# Nanobody substitutions against a TetR family regulator

The target is a probable transcriptional regulator protein of the TetR family: MKSTASTSDKILDIAQSLIVAGGYNGFSYADIADAIGIRKASIHHHFPTKAELVSVLVDRYTKQAAAGLQSLREQAASPADQLQFYIDYWRSCIENAAQPFCVCAMLASEMQMLPDEVASRVRAHFRNLAAWLTSVLQAGVEQGLFRLDRPEDQAQMLMASVHGAMLSARALGEPGLFIAVVGPEVAKLRAVTP

The starting nanobody, numbered sequentially like the target: EVQLQASGGGLVQPGGSLRLSCAASGIILSEVENSWYRQAPGKQREVVATILANGKAFYQDSVEGRFTISRDMAKNTVYLQMNSLKPEDTAVYFCNAVDYARGKERYWGQGTQVTVSS

Computed backbone of the complex, before any changes:
């Protein structure tokens, strides 16, 4: 059986690519219609409003991210490995241009302009990611792998560094800048064994 | 300046194959959305295949499974591999790019004729 993406999945995939390129306000249903060769009315049947389309998109993105983060907790040997795999995932995405920017970080830059239902979902994604990073950092401290003061604060700093490094890499046209920024920040967390 | 140079059309028998090429200059393929369109005589131009900046591809139902859109980043070239060609695939094929970094500017290549003759 060939798994052909549904029309709604195709719409969501294209919308996600367009948001990464130009934000919530940078695309229209006409852009999606042109890309997959369907009528705008067909898009409206699947998603009556842009707010609903983007809400479903963020929900799908968040579920995929949560599943990936959970898999890292279950399969990676240590908290240090979990963190490194997370960083390497984004490094690969950015350096290979597969996903040069987090869609939720892109939407967050427009937060004040977003419909409430989209904004709440973006906020929930950020909270979920921060909680995951906190749990990894805390476990690493408990296992003697990391040396840091307040895991919750460090999680916020690391999340900001990852998203900021994406922004800098894009703005300067230098994909390698991502790891040049984030690598040293992660290295600073490692415990120095006496 | 952006230029798209399409080539590879020709005459082929039903069931045959062709590979269309679209050499691009003035754009970076990982930053644009590329499509192949076709226009048969007396019909509206229609999108056949699209490849997003992230490499994900979509196809018109009538060609899915037979056509494959792909890119070669080193050659800055987009391809359309057309297999199991049918007479109804006869059309002028055009490549297209949308450059979101340049305000959603849309660029067209010249057409290349594909004729599937039974």
């Amino acid at each position: 059986m060939k798994s052909t993406a549904s029309t709604s999945d195709k719409i969501l995939d294209i919308a996600q690519s367009l948001i990464v390129a130009g934000g919530y306000n940078g695309f229209s249903y006409a852009d999606i219609a042109d890309a997959i060769g369907i009528r705008k009315a067909s898009i409206h049947h699947h998603f009556p409003t842009k707010a609903e389309l983007v809400s479903v998109l963020v929900d799908r993105y968040t579920k995929q991210a949560a599943a990936g983060l959970q898999s890292l907790r279950e399969q990676a040997a240590s908290p240090a490995d979990q963190l490194q795999f997370y960083i390497d995932y984004w490094r690969s995405c950015i350096e290979n241009a597969a996903q040069p920017f987090c869609v939720c970080a892109m939407l967050a830059s427009e937060m004040q302009m977003l419909p409430d239902e989209v904004a709440s979902r973006v906020r929930a994604h950020f909270r979920n990611l921060a909680a995951w990073l906190t749990s990894v950092l805390q476990a690493g401290v408990e296992q003697g792998l990391f040396r840091l003061d307040r895991p919750e604060d460090q999680a916020q700093m690391l999340m900001a560094s990852v998203h900021g490094a994406m922004l800098s890499a894009r703005a300067l046209g230098e994909p390698g800048l991502f790891i040049a920024v984030v690598g040293p920040e992660v290295a600073k967390l490692r415990a120095v064994t006496p | 300046e952006v230029q798209l140079q399409a080539s590879g059309g020709g005459l082929v028998q039903p069931g045959g194959s062709l590979r269309l090429s679209c050499a691009a200059s003035g754009i970076i393929l990982s930053e644009v959305e590329n499509s192949w369109y076709r226009q048969a005589p007396g019909k509206q131009r229609e999108v056949v295949a699209t490849i997003l900046a992230n490499g994900k591809a979509f196809y018109q139902d009538s060609v899915e499974g037979r056509f494959t859109i792909s890119r070669d980043m080193a050659k800055n070239t987009v391809y359309l591999q057309m297999n199991s060609l049918k007479p109804e695939d006869t059309a002028v094929y055009f490549c297209n790019a949308v450059d979101y970094a340049r305000g959603k500017e849309r660029y067209w290549g010249q057409g290349t004729q594909v004729t599937v003759s039974s």

All structures and outcomes here come from computed predictions, with nothing measured.

## 1. N54->L

N54->L likely disfavors complex formation, and strongly. The binder's N54, in CDR2, only grazes target A97 and A98, and the leucine candidate cannot be placed reliably. A small polar residue may suit this edge better than a greasy one.

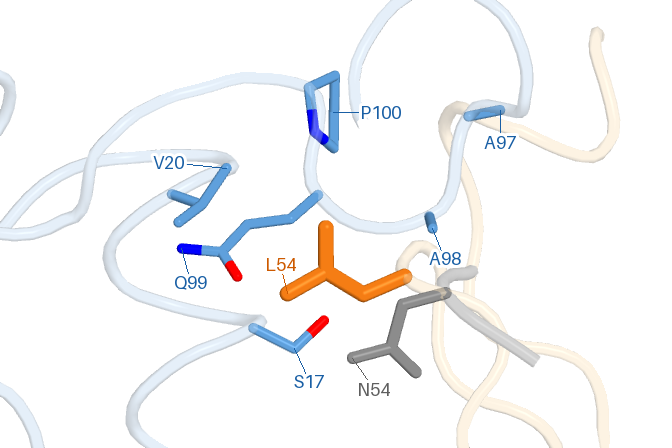
N54->L near target A97 and A98, with the old side chain gray, the new one orange and target residues blue. In every panel, a dashed line is a polar contact in that particular model; the discussion ignores those that don't recur across predictions.

## 2. F58->H

With F58->H in place, the binder appears to fall far behind the running best. F58 in CDR2 packs against target K10, D13, I14 and I36. Histidine gives no dependable pose, plausibly because its smaller, polar ring is a poor partner for the isoleucines.

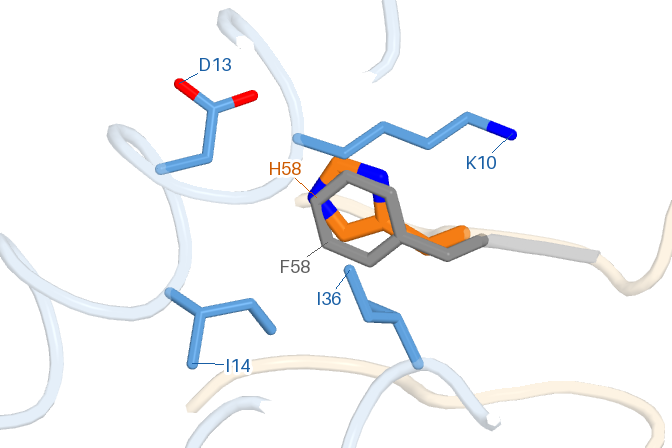
F58->H beside target K10, D13, I14 and I36.

## 3. T50->V and R106->Y

With T50->V and R106->Y, the binder is predicted to underperform the running best badly. T50 in CDR2 rests on target A35 and hydrogen-bonds to its backbone, while R106 in CDR3 forms a salt bridge with target D34. Valine lacks the hydroxyl and tyrosine the charge. The binding mode becomes uncertain, and this candidate alone cannot apportion the blame.

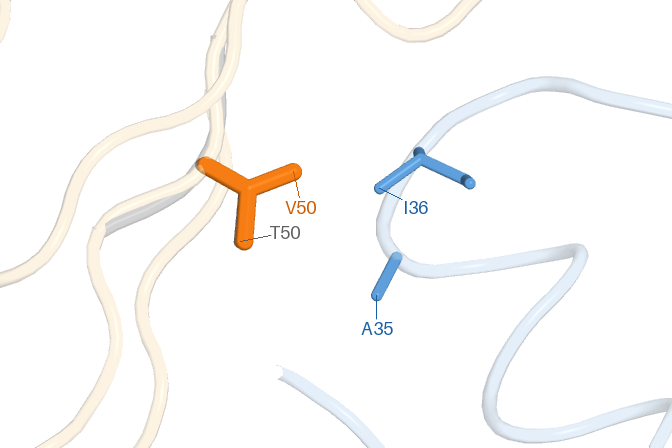
T50->V near target A35 and I36, with the candidate laid onto the earlier design's pose.

## 4. Y100->I

On this prediction, Y100->I would make binding weaker. The CDR3 tyrosine lies against target L18 and A21, and no trustworthy pose emerges with isoleucine. A branched side chain may not cover that surface as a flat ring does.

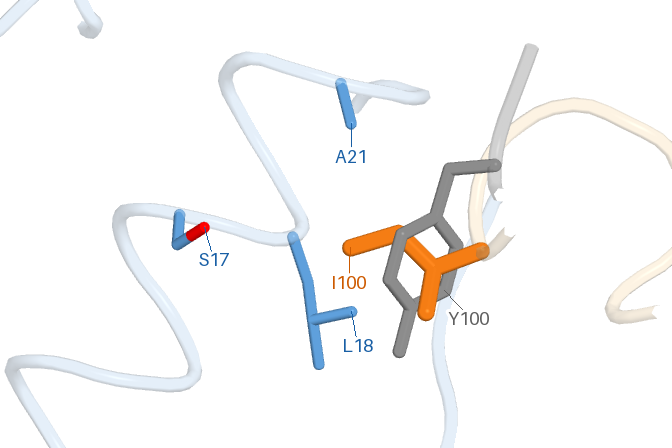
Y100->I beside target S17, L18 and A21.

## 5. K56->R

As a result of K56->R, predicted affinity decreases. K56 in CDR2 lies against target D13 and makes a salt bridge with it. Arginine keeps the charge yet leaves the pose in doubt, so lysine's reach or compact tip may matter too.

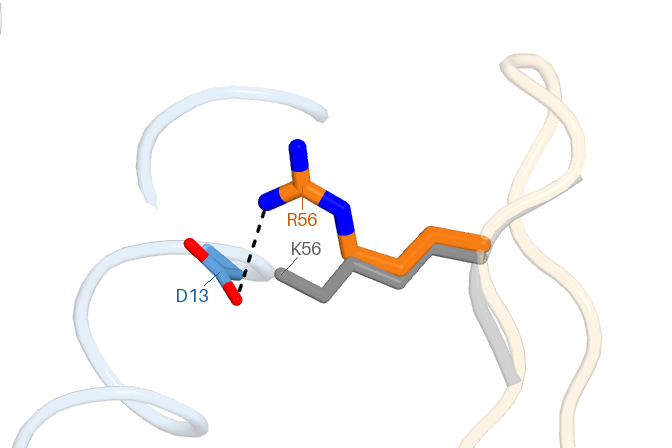
K56->R next to target D13.

## 6. K56->Y

K56->Y likely makes complex formation much less favorable. Tyrosine cannot form the salt bridge to target D13, and the model settles on no clear arrangement. The drop exceeds arginine's, which suggests that both charge and shape count here.

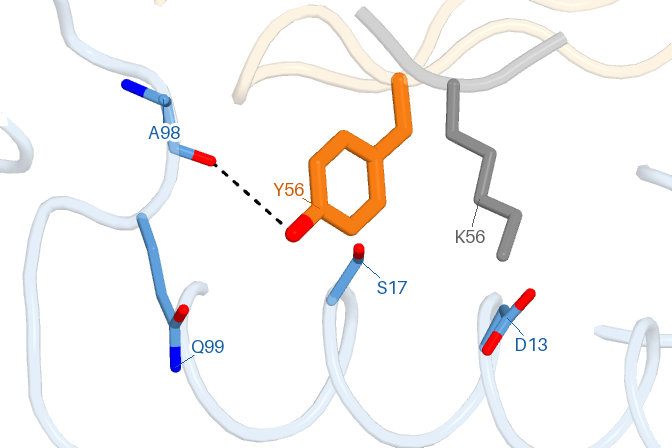
K56->Y among target D13, S17, A98 and Q99.

## 7. E105->K

With E105->K in place, the binder appears to outbind the running best, and the substitution is carried forward. Neither side chain at this CDR3 position touches the target consistently, so contacts don't explain the gain. One possibility is longer-range electrostatics, since the flanking K104 and R106 pair with target D31 and D34.

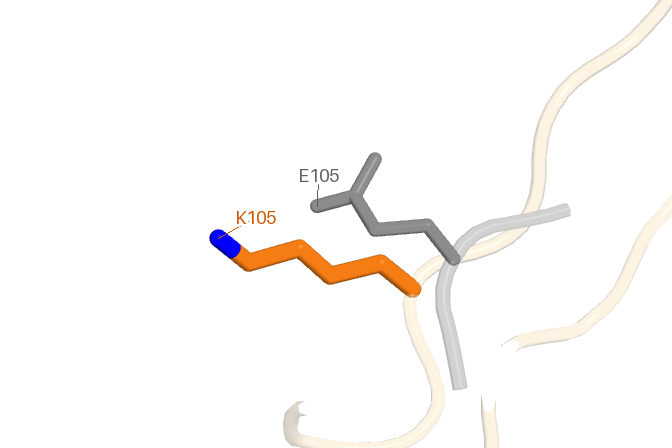
E105->K, with no target residue close enough to draw.

## 8. Y100->F

With Y100->F, the binder outperforms the running best in the model, so phenylalanine stays. In the running best, Y100 sits against target L18 and D31, and F100 does the same. The ring seems to be the useful part, and the hydroxyl may cost more to bury than it returns.

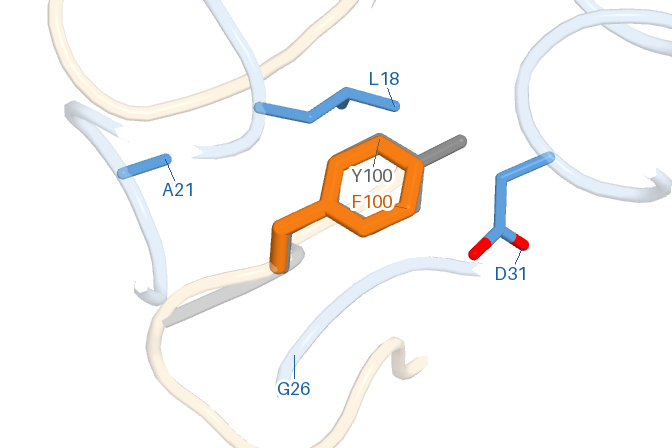
Y100->F among target L18, A21, G26 and D31.

## 9. L29->F

On this prediction, L29->F would weaken binding. This CDR1 position makes no lasting target contact with either residue. The contacts offer no explanation, though the larger ring could disturb the binder's own loop.

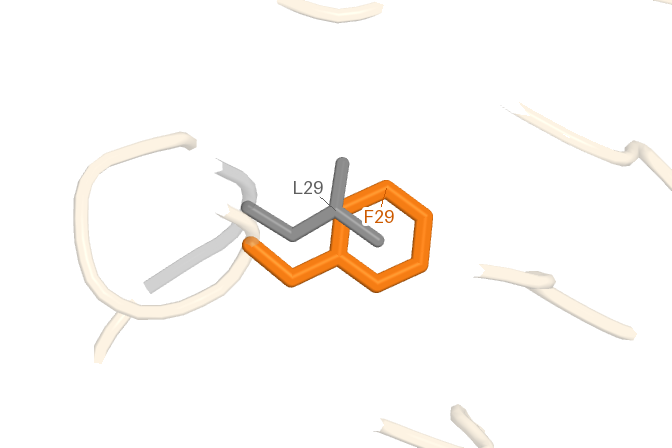
L29->F, with no target residue within drawing range.

## 10. F58->L

As a result of F58->L, computed affinity falls. Leucine keeps the phenylalanine's contacts with target K10, I14 and I36. New ones even appear: the binder's V47 meets target I36, L52 meets D13, and Y59 makes a backbone hydrogen bond to K10.

More contacts need not mean a better fit. Leucine does less harm than histidine did earlier, suggesting that this site needs hydrophobicity and is best filled by the larger ring.

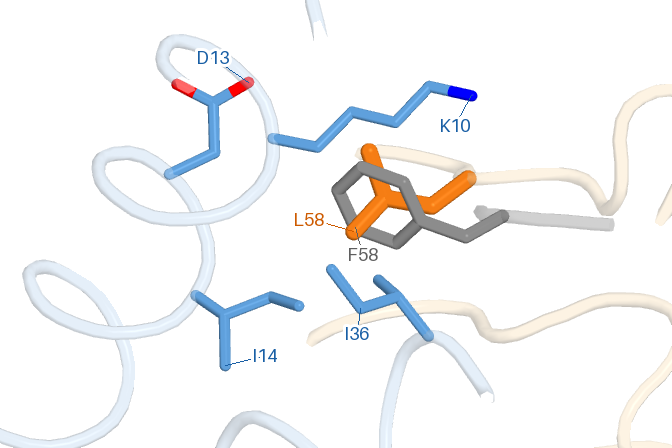
F58->L beside target K10, D13, I14 and I36.

## 11. N54->F and F100->Y

Together, N54->F and F100->Y likely disfavor complex formation sharply. In the running best, N54 nestles against target A98 and F100 against L18 and D31, but this candidate has no credible pose. Restoring tyrosine undoes an earlier gain, and bulk at 54 may add to the damage, as the leucine result suggests.

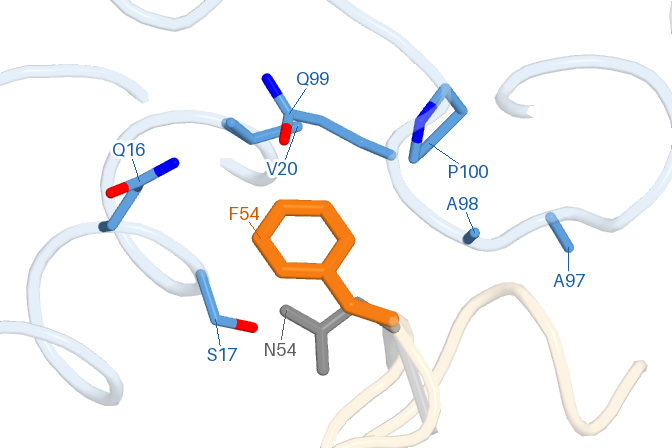
N54->F near target S17, V20, A97 and A98.

## 12. F100->Y and K104->L

With F100->Y and K104->L in place, the binder appears to trail the running best by a wide margin. The hydroxyl returns to the ring by target L18, and CDR3 gives up the lysine that leans on target D31 and salt-bridges it. The pose is unresolved. Losing that charge pair is a plausible cause, but K104->L is never tested alone.

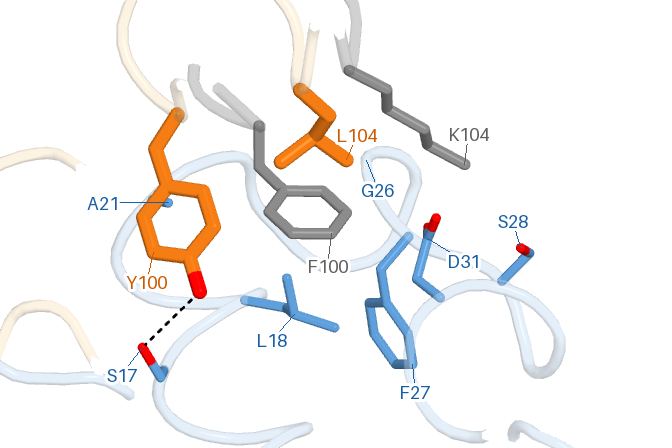
F100->Y and K104->L near target L18, G26 and D31.

## 13. A53->L and F100->L

With A53->L and F100->L, the binder is expected to do far worse than the running best. A53 in CDR2 just brushes target S17 and A97, where leucine might be crowded. F100->L removes the ring from target L18 and D31, echoing the isoleucine candidate. No reliable complex is modelled, and either substitution could be responsible.

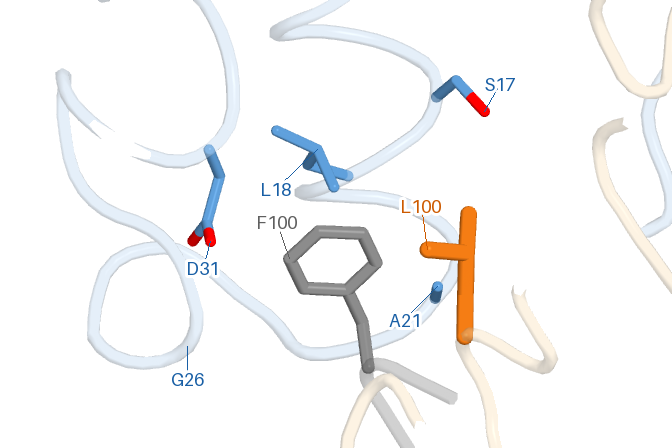
F100->L among target S17, L18, A21 and D31.

## 14. E33->L and N34->T

On this prediction, E33->L and N34->T would make binding stronger, and both CDR1 substitutions join the running best. E33 skims target I14, L18 and A35, while L33 skims only L18 and A35. Position 34 has no persistent target contact before or after. Removing a charge beside hydrophobic residues could help, but neither substitution can be credited separately.

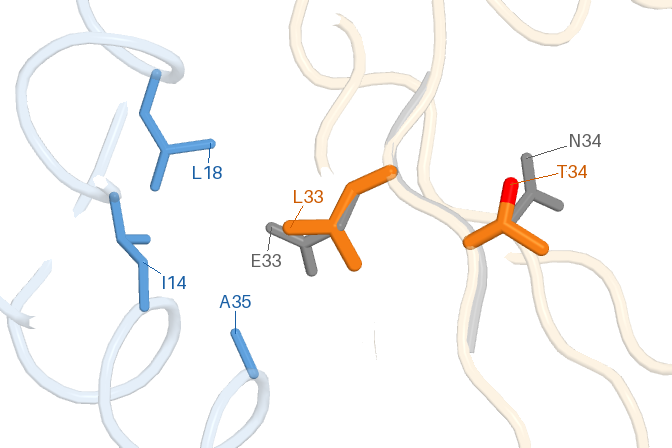
E33->L and N34->T near target I14, L18 and A35.

## 15. F100->Y and A101->S

As a result of F100->Y and A101->S, modelled affinity drops. The ring still lies on target L18 and D31, and serine, like alanine, makes only glancing contact with target A21. The loss fits the earlier preference for phenylalanine, leaving serine's own effect unknown.

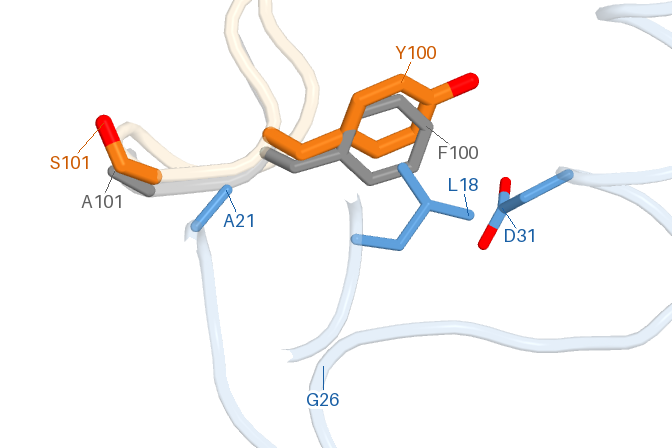
F100->Y and A101->S near target L18, A21 and D31.

## 16. T50->V

T50->V on its own likely disfavors complex formation severely. Valine has nearly threonine's shape but cannot hydrogen-bond to the backbone of target A35, and it now hardly reaches that residue. The binder also loses F58's contact with target I36 and R106's salt bridge to D34. The hydroxyl seems to position the surrounding interface, and its loss may have been enough to sink candidate 3.

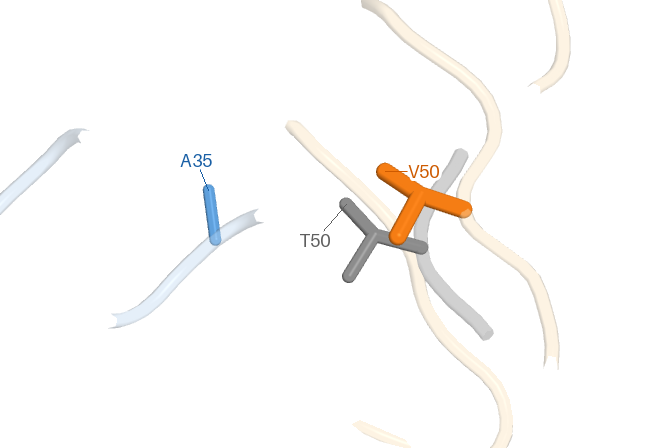
T50->V next to target A35.

## What this target wants

The best design overall is candidate 14, carrying E33->L, N34->T, Y100->F and E105->K. It is predicted to bind far better than the start, with a confidently modelled interface.

Its sequence: EVQLQASGGGLVQPGGSLRLSCAASGIILSEVLTSWYRQAPGKQREVVATILANGKAFYQDSVEGRFTISRDMAKNTVYLQMNSLKPEDTAVYFCNAVDFARGKKRYWGQGTQVTVSS

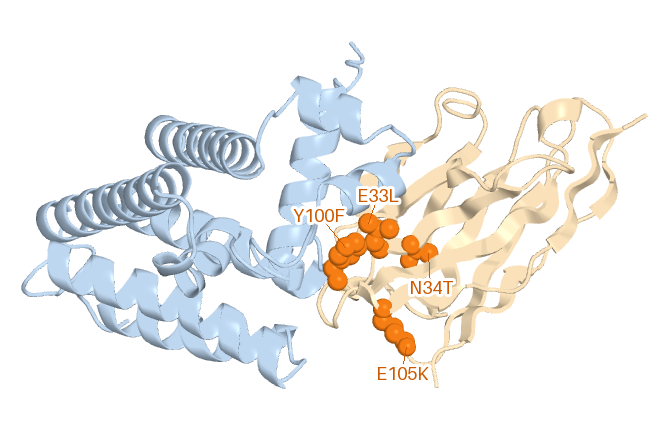
The whole final complex, with the target pale blue, the binder pale orange and side chains that differ from the start as orange spheres.

In CDR2, the predictions favor threonine at 50 to hydrogen-bond with the backbone of target A35, lysine at 56 for target D13, and phenylalanine at 58 against target K10, I14 and I36. Around them, the binder's L52 covers target I14 and S17, N54 meets A98, and framework V47 meets I36.

In CDR3, they favor phenylalanine at 100 over target L18 and D31. K104 and R106 supply positive charges for target D31 and D34, though neither is tested alone. Lysine at 105 and the L33/T34 pair are also favored, despite little or no direct contact.

The predictions argue against large hydrophobic residues at 54, phenylalanine at 29, and aliphatic replacements for the rings at 58 and 100. Even conservative swaps such as T50->V and K56->R fare poorly, so keep the polar anchors as they are.